Mutating an antibody Fv against Legionella BamB

A tryptophan on one of the target's strands was the landmark of this site, with aliphatic side chains and a polar loop nearby. The target was outer membrane protein assembly factor BamB from Legionella clemsonensis, possibly just one domain of it. All structures and binding effects below were computed, and none was measured.

Target sequence: MWRKPASVYKNMAIDDTTLYITDSDDVVWAINRQNGQVNWKQVALKARGLTEPVLMDNRVIVGDKTGLLHVLAKSNGNLISRAQLGGAITTAPSISRNNIYVMTSNGKLNRFSVS

Starting Fv: VH: EVQLVESGGGLIQPGGSLRLSCVVSGFTVSRYFMSWIRQAPGKGLEWVSVILIGGTTYYADSVKGRFTISRDSSQNTLYLQMNSLRAEDTAVYYCARGGTNLYAWGQGTLVTVSS VL: DIQMTQSPSPLSASVGDRVTITCQASQDINNYLNWYQQKPGKAPKLLIHDADNLEAGVPSRFSGSGSGTDFTFTISSLQPEDIATYYCQQGKTFPLTFGGGTKVEIK

Predicted starting complex, target first:
Amino acid sequence: MWRKPASVYKNMAIDDTTLYITDSDDVVWAINRQNGQVNWKQVALKARGLTEPVLMDNRVIVGDKTGLLHVLAKSNGNLISRAQLGGAITTAPSISRNNIYVMTSNGKLNRFSVS
Amino acid sequence: EVQLVESGGGLIQPGGSLRLSCVVSGFTVSRYFMSWIRQAPGKGLEWVSVILIGGTTYYADSVKGRFTISRDSSQNTLYLQMNSLRAEDTAVYYCARGGTNLYAWGQGTLVTVSS
Amino acid sequence: DIQMTQSPSPLSASVGDRVTITCQASQDINNYLNWYQQKPGKAPKLLIHDADNLEAGVPSRFSGSGSGTDFTFTISSLQPEDIATYYCQQGKTFPLTFGGGTKVEIK
Repeated sequence: MWRKPASVYKNMAIDDTTLYITDSDDVVWAINRQNGQVNWKQVALKARGLTEPVLMDNRVIVGDKTGLLHVLAKSNGNLISRAQLGGAITTAPSISRNNIYVMTSNGKLNRFSVS
Repeated sequence: EVQLVESGGGLIQPGGSLRLSCVVSGFTVSRYFMSWIRQAPGKGLEWVSVILIGGTTYYADSVKGRFTISRDSSQNTLYLQMNSLRAEDTAVYYCARGGTNLYAWGQGTLVTVSS
Repeated sequence: DIQMTQSPSPLSASVGDRVTITCQASQDINNYLNWYQQKPGKAPKLLIHDADNLEAGVPSRFSGSGSGTDFTFTISSLQPEDIATYYCQQGKTFPLTFGGGTKVEIK
């Protein structure tokens, strides 16, 4: 029996303890799953047109409509790094092993290794 | 223009059930955290429930197992299903846009639980 | 649950007075503290979010300060239209909790 694709939680990613959410104001939230405690909010990305978050190791990754890929620490939401990809990022990045795949609006597929 | 309009309040006997509706306009209900808050006559504010963008819900202990928050994006409506109503559930019920910050509120609907 | 203790309640003051309302959380809530105004017969209105951030359209005579467990809401010069009940609310964790409210009256 194949596993049906899980219910896709738009604007959300999840690990064992935490919900990670991009809201419509482009605030990135980290919320404890069990009790609803707000672990952190990242408000510095407001109005950038963020994608839903994806998780990789200790990172939360979002793209924006200006073509920036933002990498945040899972633990505190602080910006670790940014990369300019030259075209709007309107679909969530894809993660495979240690690679991030990002399609930009100009049709270019970008691949990043994260170590 | 953001508007939230509650309906479905009324007089009900203890043990009864009601479903409150909150029709929203000016935004899409599923793209925001949405909350229910109540206020007993002459008393303060009490948070009841929230539904997060991804569909995760939290409830006040006083209503857990009896109340269910839900939404219907096609009707742009938030709901509160209230079962096993008690006298202490008597209050004006407000819907609000927001989770931890309650930015926009409806005008409320009165629920009276009395024999 | 995080208890919110609000004082004074009630409060009478004259037009032009500086009004101060305090709110204490039973545990650290960072700056996740909101202030609401509720006029009789109306829904609450968010005035200040996250301790000191005024909502758009809120007059500058309103301000907030504090972090951790101790928070203050101030009306620098009370106006007749400020007659209302004011509530603090913590936004750190669910269940969200409100202070008991402060009814501000003109004497």

Numbering runs sequentially along each chain rather than by an antibody scheme. Antibody residues are marked heavy or light, and unmarked residues belong to the target. Each mutant was built on and compared with the running best, initially the starting Fv.

Mutant 1. Heavy T100E with light G91F sharply reduced predicted binding. Heavy Thr100 in CDR-H3 had rested against Trp29, while light Gly91 in CDR-L3 only grazed Val38. The mutant had no reliable binding pose. A charge beside the indole ring or a bulky group in place of glycine could have been responsible.

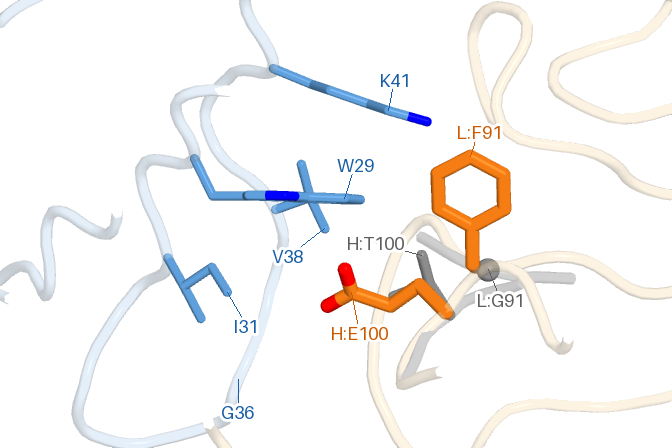
Heavy T100E and light G91F near Trp29 and Val38, with old side chains gray, new ones orange and target residues blue. Each close-up shows one of several predicted models, with close polar atoms joined by dashes; a bond that most other predictions lack is treated as absent in the text.

Mutant 2. With heavy T100V and light T93S, computed binding went down. Light Thr93 had packed against Gln37 and hydrogen-bonded to the backbone of Asn35 and Gln37. Valine keeps threonine's shape and serine keeps its hydroxyl, yet the complex could not be placed with confidence, and the contacts offered no clear explanation.

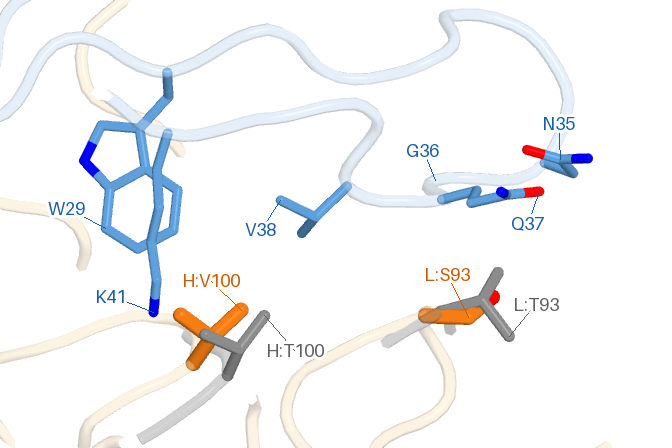
Light T93S and heavy T100V with Trp29, Asn35 and Gln37.

Mutant 3. Light D50Y plus light F94M was predicted to be very harmful. Light Asp50 in CDR-L2 had formed a salt bridge with Lys41, and light Phe94 had lain against Gly36. No dependable pose emerged. Tyrosine cannot supply the negative charge, and methionine lacks a flat ring, so either loss may have mattered.

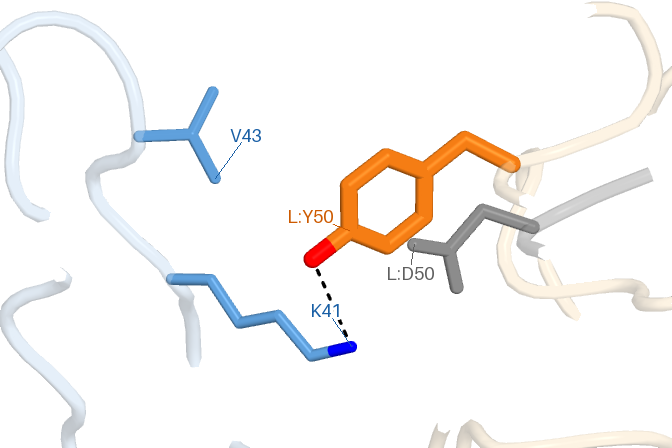
Light D50Y beside Lys41 and Val43.

Mutant 4. Predicted binding fell steeply with heavy F33I, L52G and T100V. Heavy Phe33 in CDR-H1 had covered Ile21, Trp29 and Ile31, with heavy Leu52 in CDR-H2 also on Ile21. Shrinking both probably left this hydrophobic patch poorly filled, although the mutant's pose was too uncertain to show it.

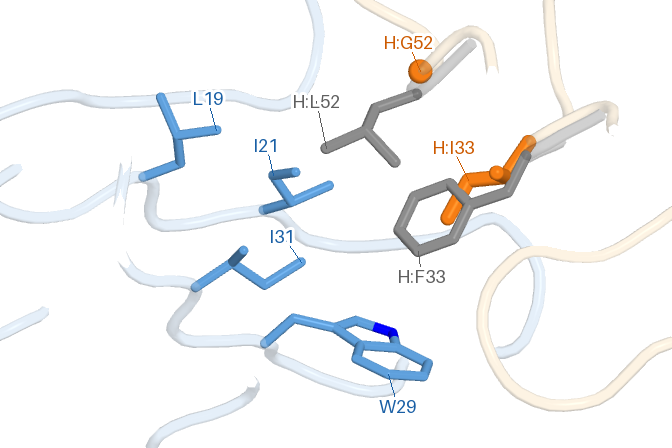
Heavy F33I and L52G laid onto the earlier pose, with Ile21, Trp29 and Ile31.

Mutant 5. Heavy R31Y, light G91W and light K92A greatly reduced predicted binding. Heavy Arg31 had bonded to Ser24 through its backbone. Light Lys92 had packed on Gln37 and hydrogen-bonded to the Val38 backbone through both main chain and side chain. The new arrangement was unresolved, but alanine cannot make that side-chain bond, and tryptophan may have crowded the loop.

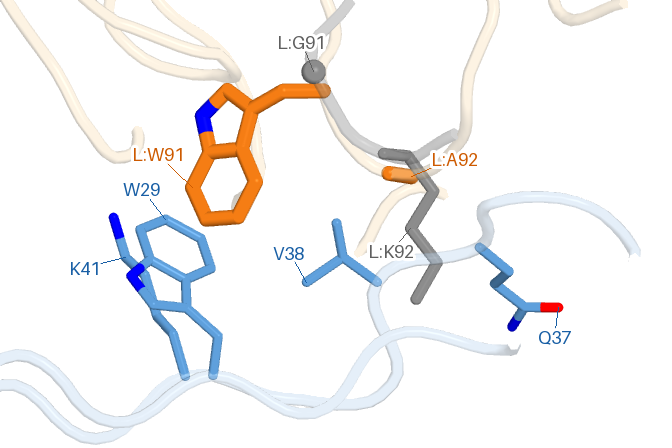
Light K92A and G91W near Trp29, Gln37 and Val38.

Mutant 6. The combination of heavy I53E, heavy Y58F and light T93N was predicted to be harmful. Heavy Ile53 had touched Ile21 and Asp23, so glutamate risked repulsion from the latter. Heavy Tyr58 had hydrogen-bonded to the backbone of Asn32 and Arg33, using a hydroxyl that phenylalanine lacks. Without a trustworthy pose, both explanations remained inferences.

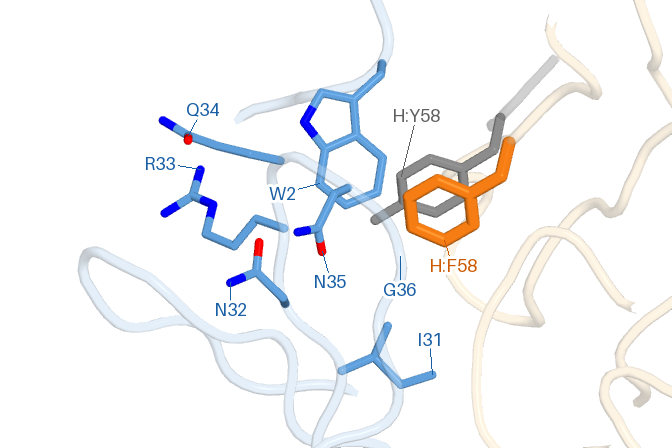
Heavy Y58F beside Asn32, Arg33 and Gly36.

Mutant 7. Computed binding dropped a long way with heavy G54K, light K92E and light T93N. Heavy Gly54 had only brushed Tyr9, Lys10 and Met12, and a lysine there might have been crowded or repelled. Glutamate at light 92 could not donate lysine's hydrogen bond to the Val38 backbone. The mutant's own contacts could not be established.

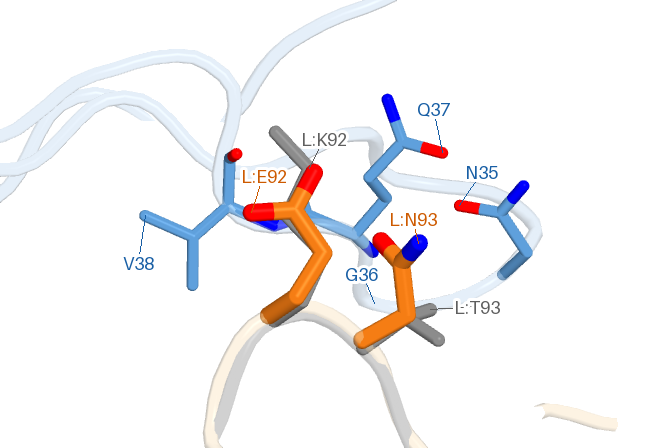
Light K92E and T93N overlaid on the earlier pose, along Asn35 to Val38.

Mutant 8. Heavy Y32F together with heavy G54I strongly reduced predicted binding and left the pose uncertain. Heavy Tyr32 had packed on Ser24, which phenylalanine could in principle also do. I would suspect the branched isoleucine, since glycine may have provided clearance or a turn in CDR-H2, but neither mutation was tested alone.

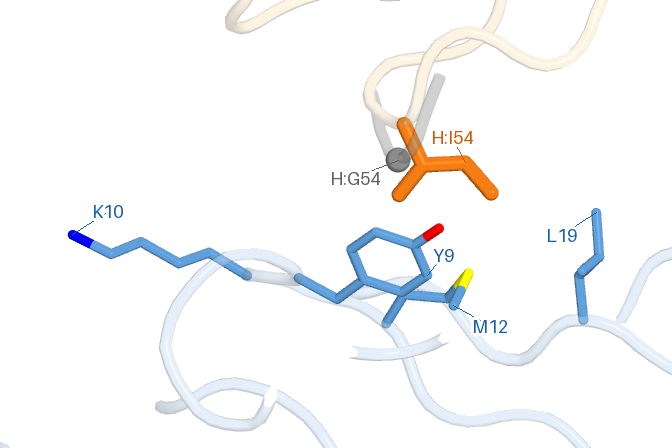
Heavy G54I near Tyr9, Lys10, Met12 and Leu19.

Mutant 9. Pairing heavy T100V with light T93N was predicted to be very harmful, and no convincing pose was found. This differed from mutant 2 only in having asparagine rather than serine at light 93, and it fared worse. The longer amide may have fitted less well against the Asn35 to Gln37 backbone than a short hydroxyl side chain.

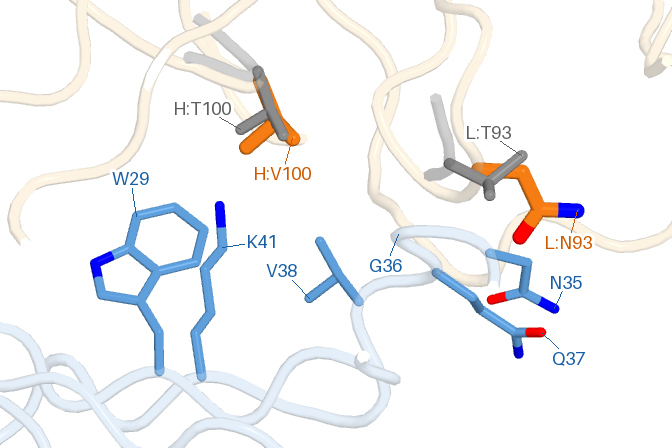
Light T93N and heavy T100V with Trp29, Asn35 and Gln37.

Mutant 10. For heavy L52R, heavy I53T and light Y32F, computed binding went far down. Both heavy residues had packed on Ile21, while light Tyr32 in CDR-L1 had met Val38 and Lys41. The mutant could not be positioned reliably. Bringing charged and polar groups to the greasy Ile21 surface was a plausible cause.

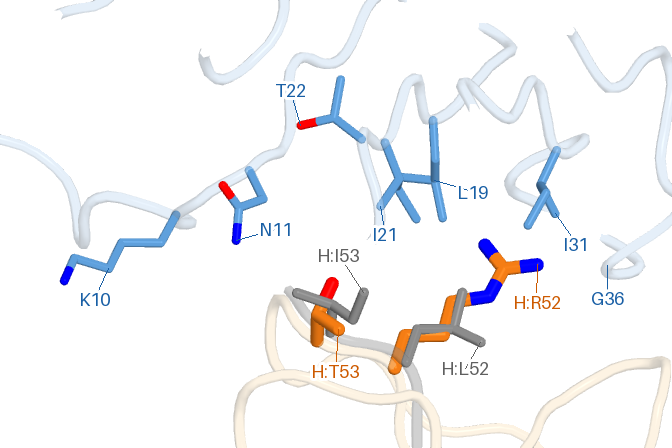
Heavy I53T and L52R placed on the earlier pose, near Leu19, Ile21 and Ile31.

Mutant 11. Heavy L102F, heavy Y103R and light T93S improved predicted binding, and this became the running best. Neither CDR-H3 position touched the target steadily before or after. Light Ser93 stayed against Gln37 but lost threonine's hydrogen bonds to the target backbone. The contacts therefore did not explain the gain, though an indirect effect on CDR-H3 shape was possible.

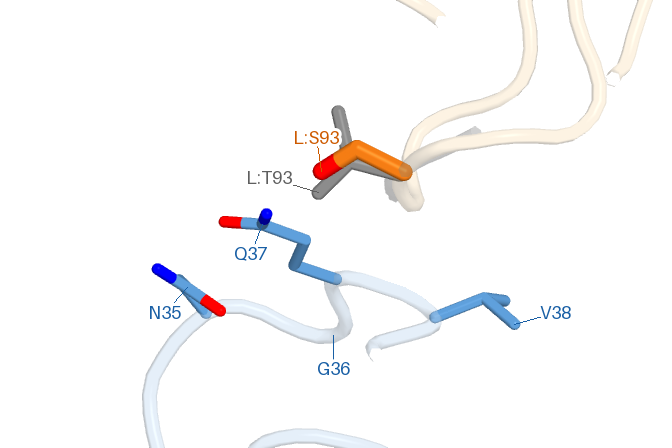
Light T93S beside Asn35, Gly36, Gln37 and Val38.

Mutant 12. Heavy Y32L, heavy Y58L and light D50N cut predicted binding severely. They removed the ring on Ser24, the hydroxyl that reached the Asn32 and Arg33 backbone, and the charge paired with Lys41. With no credible pose and several interactions altered at once, the cost could not be divided among them.

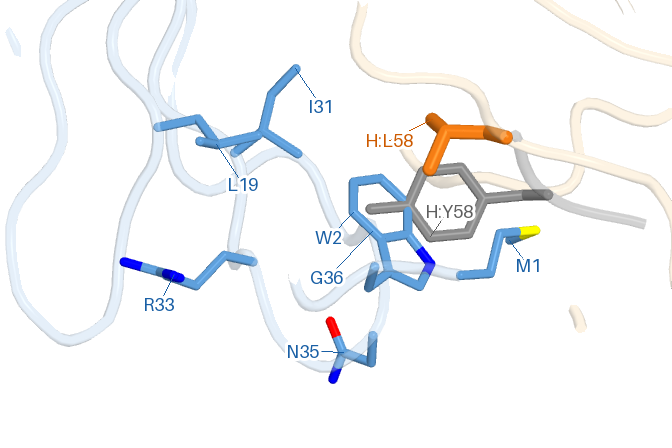
Heavy Y58L near Ile31, Arg33, Asn35 and Gly36.

Mutant 13. A large fall in computed binding followed heavy R31Q, heavy F33R and light D50E. Glutamine could in principle keep heavy Arg31's backbone bonds to Ser24, and glutamate kept the charge facing Lys41, albeit on a longer arm. Arginine in place of the ring covering Ile21, Trp29 and Ile31 seemed the likeliest problem, but the pose was undetermined.

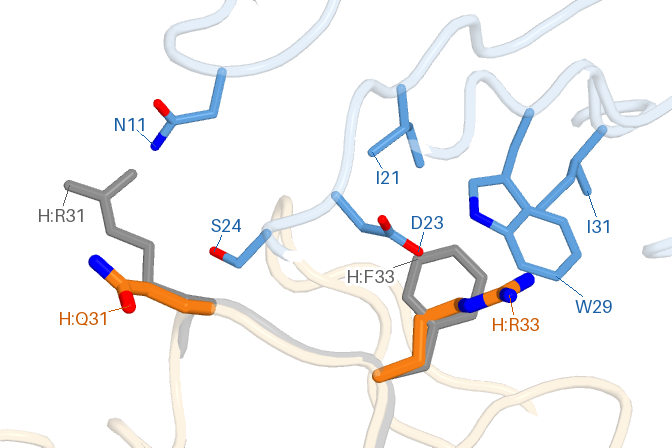
Heavy F33R and R31Q superimposed on the earlier pose, with Ile21, Ser24, Trp29 and Ile31.

Mutant 14. Heavy T100V with light P95R greatly improved predicted binding, making this the running best. Heavy Val100 still packed on Trp29, and light Arg95 reached Asn35, whereas proline had made no steady contact. Light Ser93 gained a hydrogen bond to the Asn35 backbone, light Phe94 reached Trp29, and heavy Tyr58 packed on Arg33, although heavy Phe33 lost Ile31. Replacing proline may have let CDR-L3 settle more closely. Valine suits an indole face, but it had also appeared in mutants that lost ground, so its share was unclear.

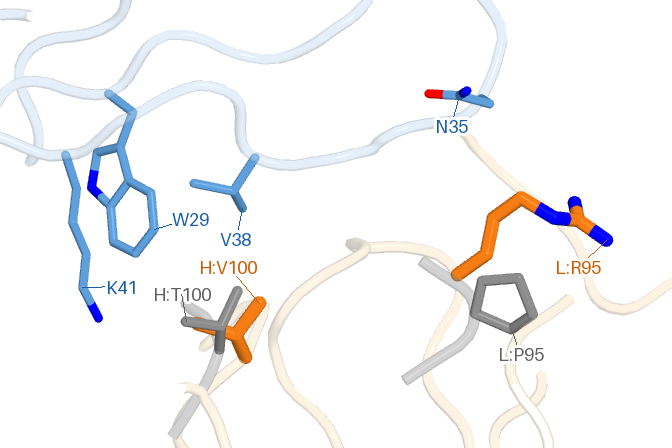
Heavy T100V and light P95R with Trp29 and Asn35.

Mutant 15. Predicted binding was reduced by heavy I53S, T56V and V100I. Heavy Ile53 had packed on Asn11, Ile21 and Asp23, whereas serine only skimmed Lys10 and Ile21. Heavy Val56 added Tyr9 and Met12 to threonine's contact with Leu19, and heavy Ile100 stayed on Trp29. The packing lost at heavy 53 apparently outweighed any benefit from the other changes.

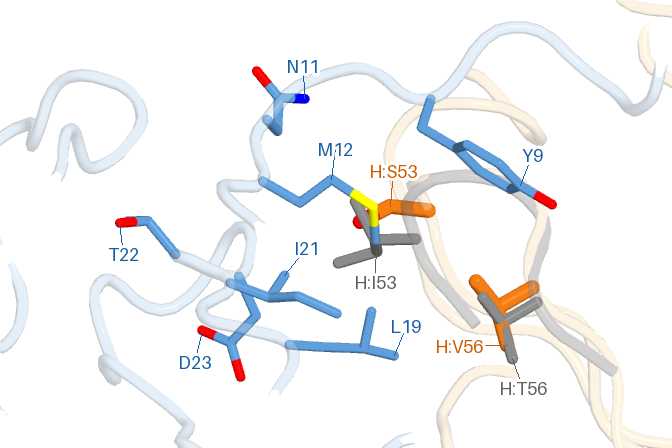
Heavy I53S and T56V near Tyr9, Met12, Leu19, Ile21 and Asp23.

Mutant 16. Light K92H and F94I were together predicted to be very harmful. Light His92 retained the Gln37 packing and main-chain bond to Val38, but lost lysine's side-chain hydrogen bond. Light Phe94 had spanned Trp29, Ile31, Gly36 and Val38, while isoleucine kept only the packing and backbone bond with Gly36. Heavy Phe33 regained Ile31 and heavy Arg31 added a bond to Ser24, evidently without compensating. The reach of both original side chains probably mattered.

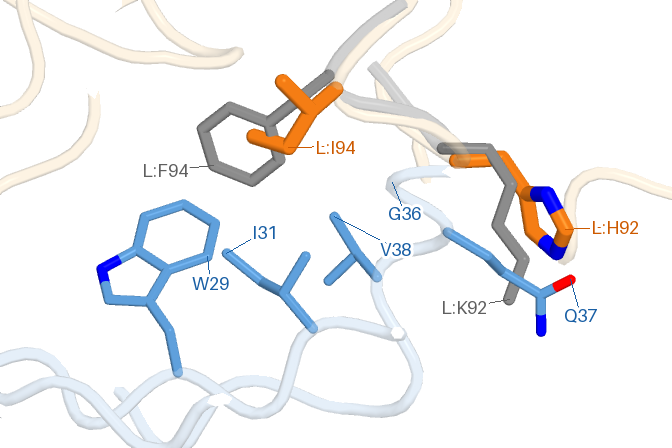
Light F94I and K92H with Trp29, Ile31, Gly36, Gln37 and Val38.

Mutant 17. With heavy L52T, heavy Y58F and light F94R, computed binding went down heavily. The mutations shortened the side chain on Ile21, deleted the hydroxyl bonded to the Asn32 and Arg33 backbone, and put a charge where a ring had met Trp29 and Ile31. Any of these could have contributed, and no firm pose remained to distinguish them.

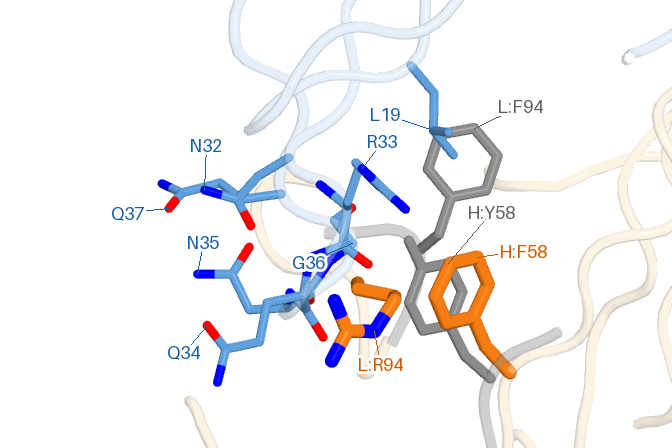
Light F94R and heavy Y58F laid onto the earlier pose, along Asn32 to Gln37.

The overall best was mutant 14, with a confidently modelled interface and much better predicted binding than the starting Fv. It carried heavy T100V, L102F and Y103R, plus light T93S and P95R.

Final Fv: VH: EVQLVESGGGLIQPGGSLRLSCVVSGFTVSRYFMSWIRQAPGKGLEWVSVILIGGTTYYADSVKGRFTISRDSSQNTLYLQMNSLRAEDTAVYYCARGGVNFRAWGQGTLVTVSS VL: DIQMTQSPSPLSASVGDRVTITCQASQDINNYLNWYQQKPGKAPKLLIHDADNLEAGVPSRFSGSGSGTDFTFTISSLQPEDIATYYCQQGKSFRLTFGGGTKVEIK

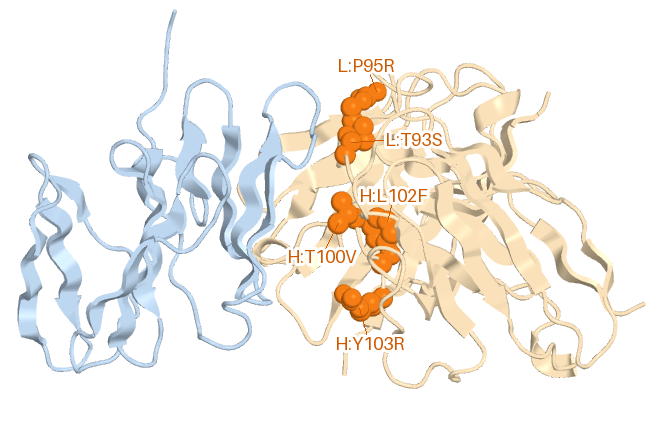
The whole final complex, with the target pale blue, the antibody pale orange and side chains that differ from the start as orange spheres.

Because mutations always came in groups, the preferences at single positions remained inferences. The predictions favored hydrophobic cover over Ile21, Trp29 and Ile31, supplied by aromatic rings at heavy 33 and light 94 and aliphatic side chains at heavy 52, 53 and 100. Along the target's Asn32 to Val38 stretch, they favored partners for the exposed backbone: tyrosine at heavy 58, lysine at light 92 and a short hydroxyl side chain at light 93, with arginine at light 95 lying against Asn35. At the edges, the best design kept light Asp50 and Tyr32 at Lys41, and heavy Arg31 and Tyr32 at Ser24.

The predictions went against mutants that shrank or charged the side chains on the hydrophobic patch, removed the heavy Tyr58 hydroxyl, replaced light Asp50 or Lys92, or put large residues in place of heavy Gly54 or light Gly91.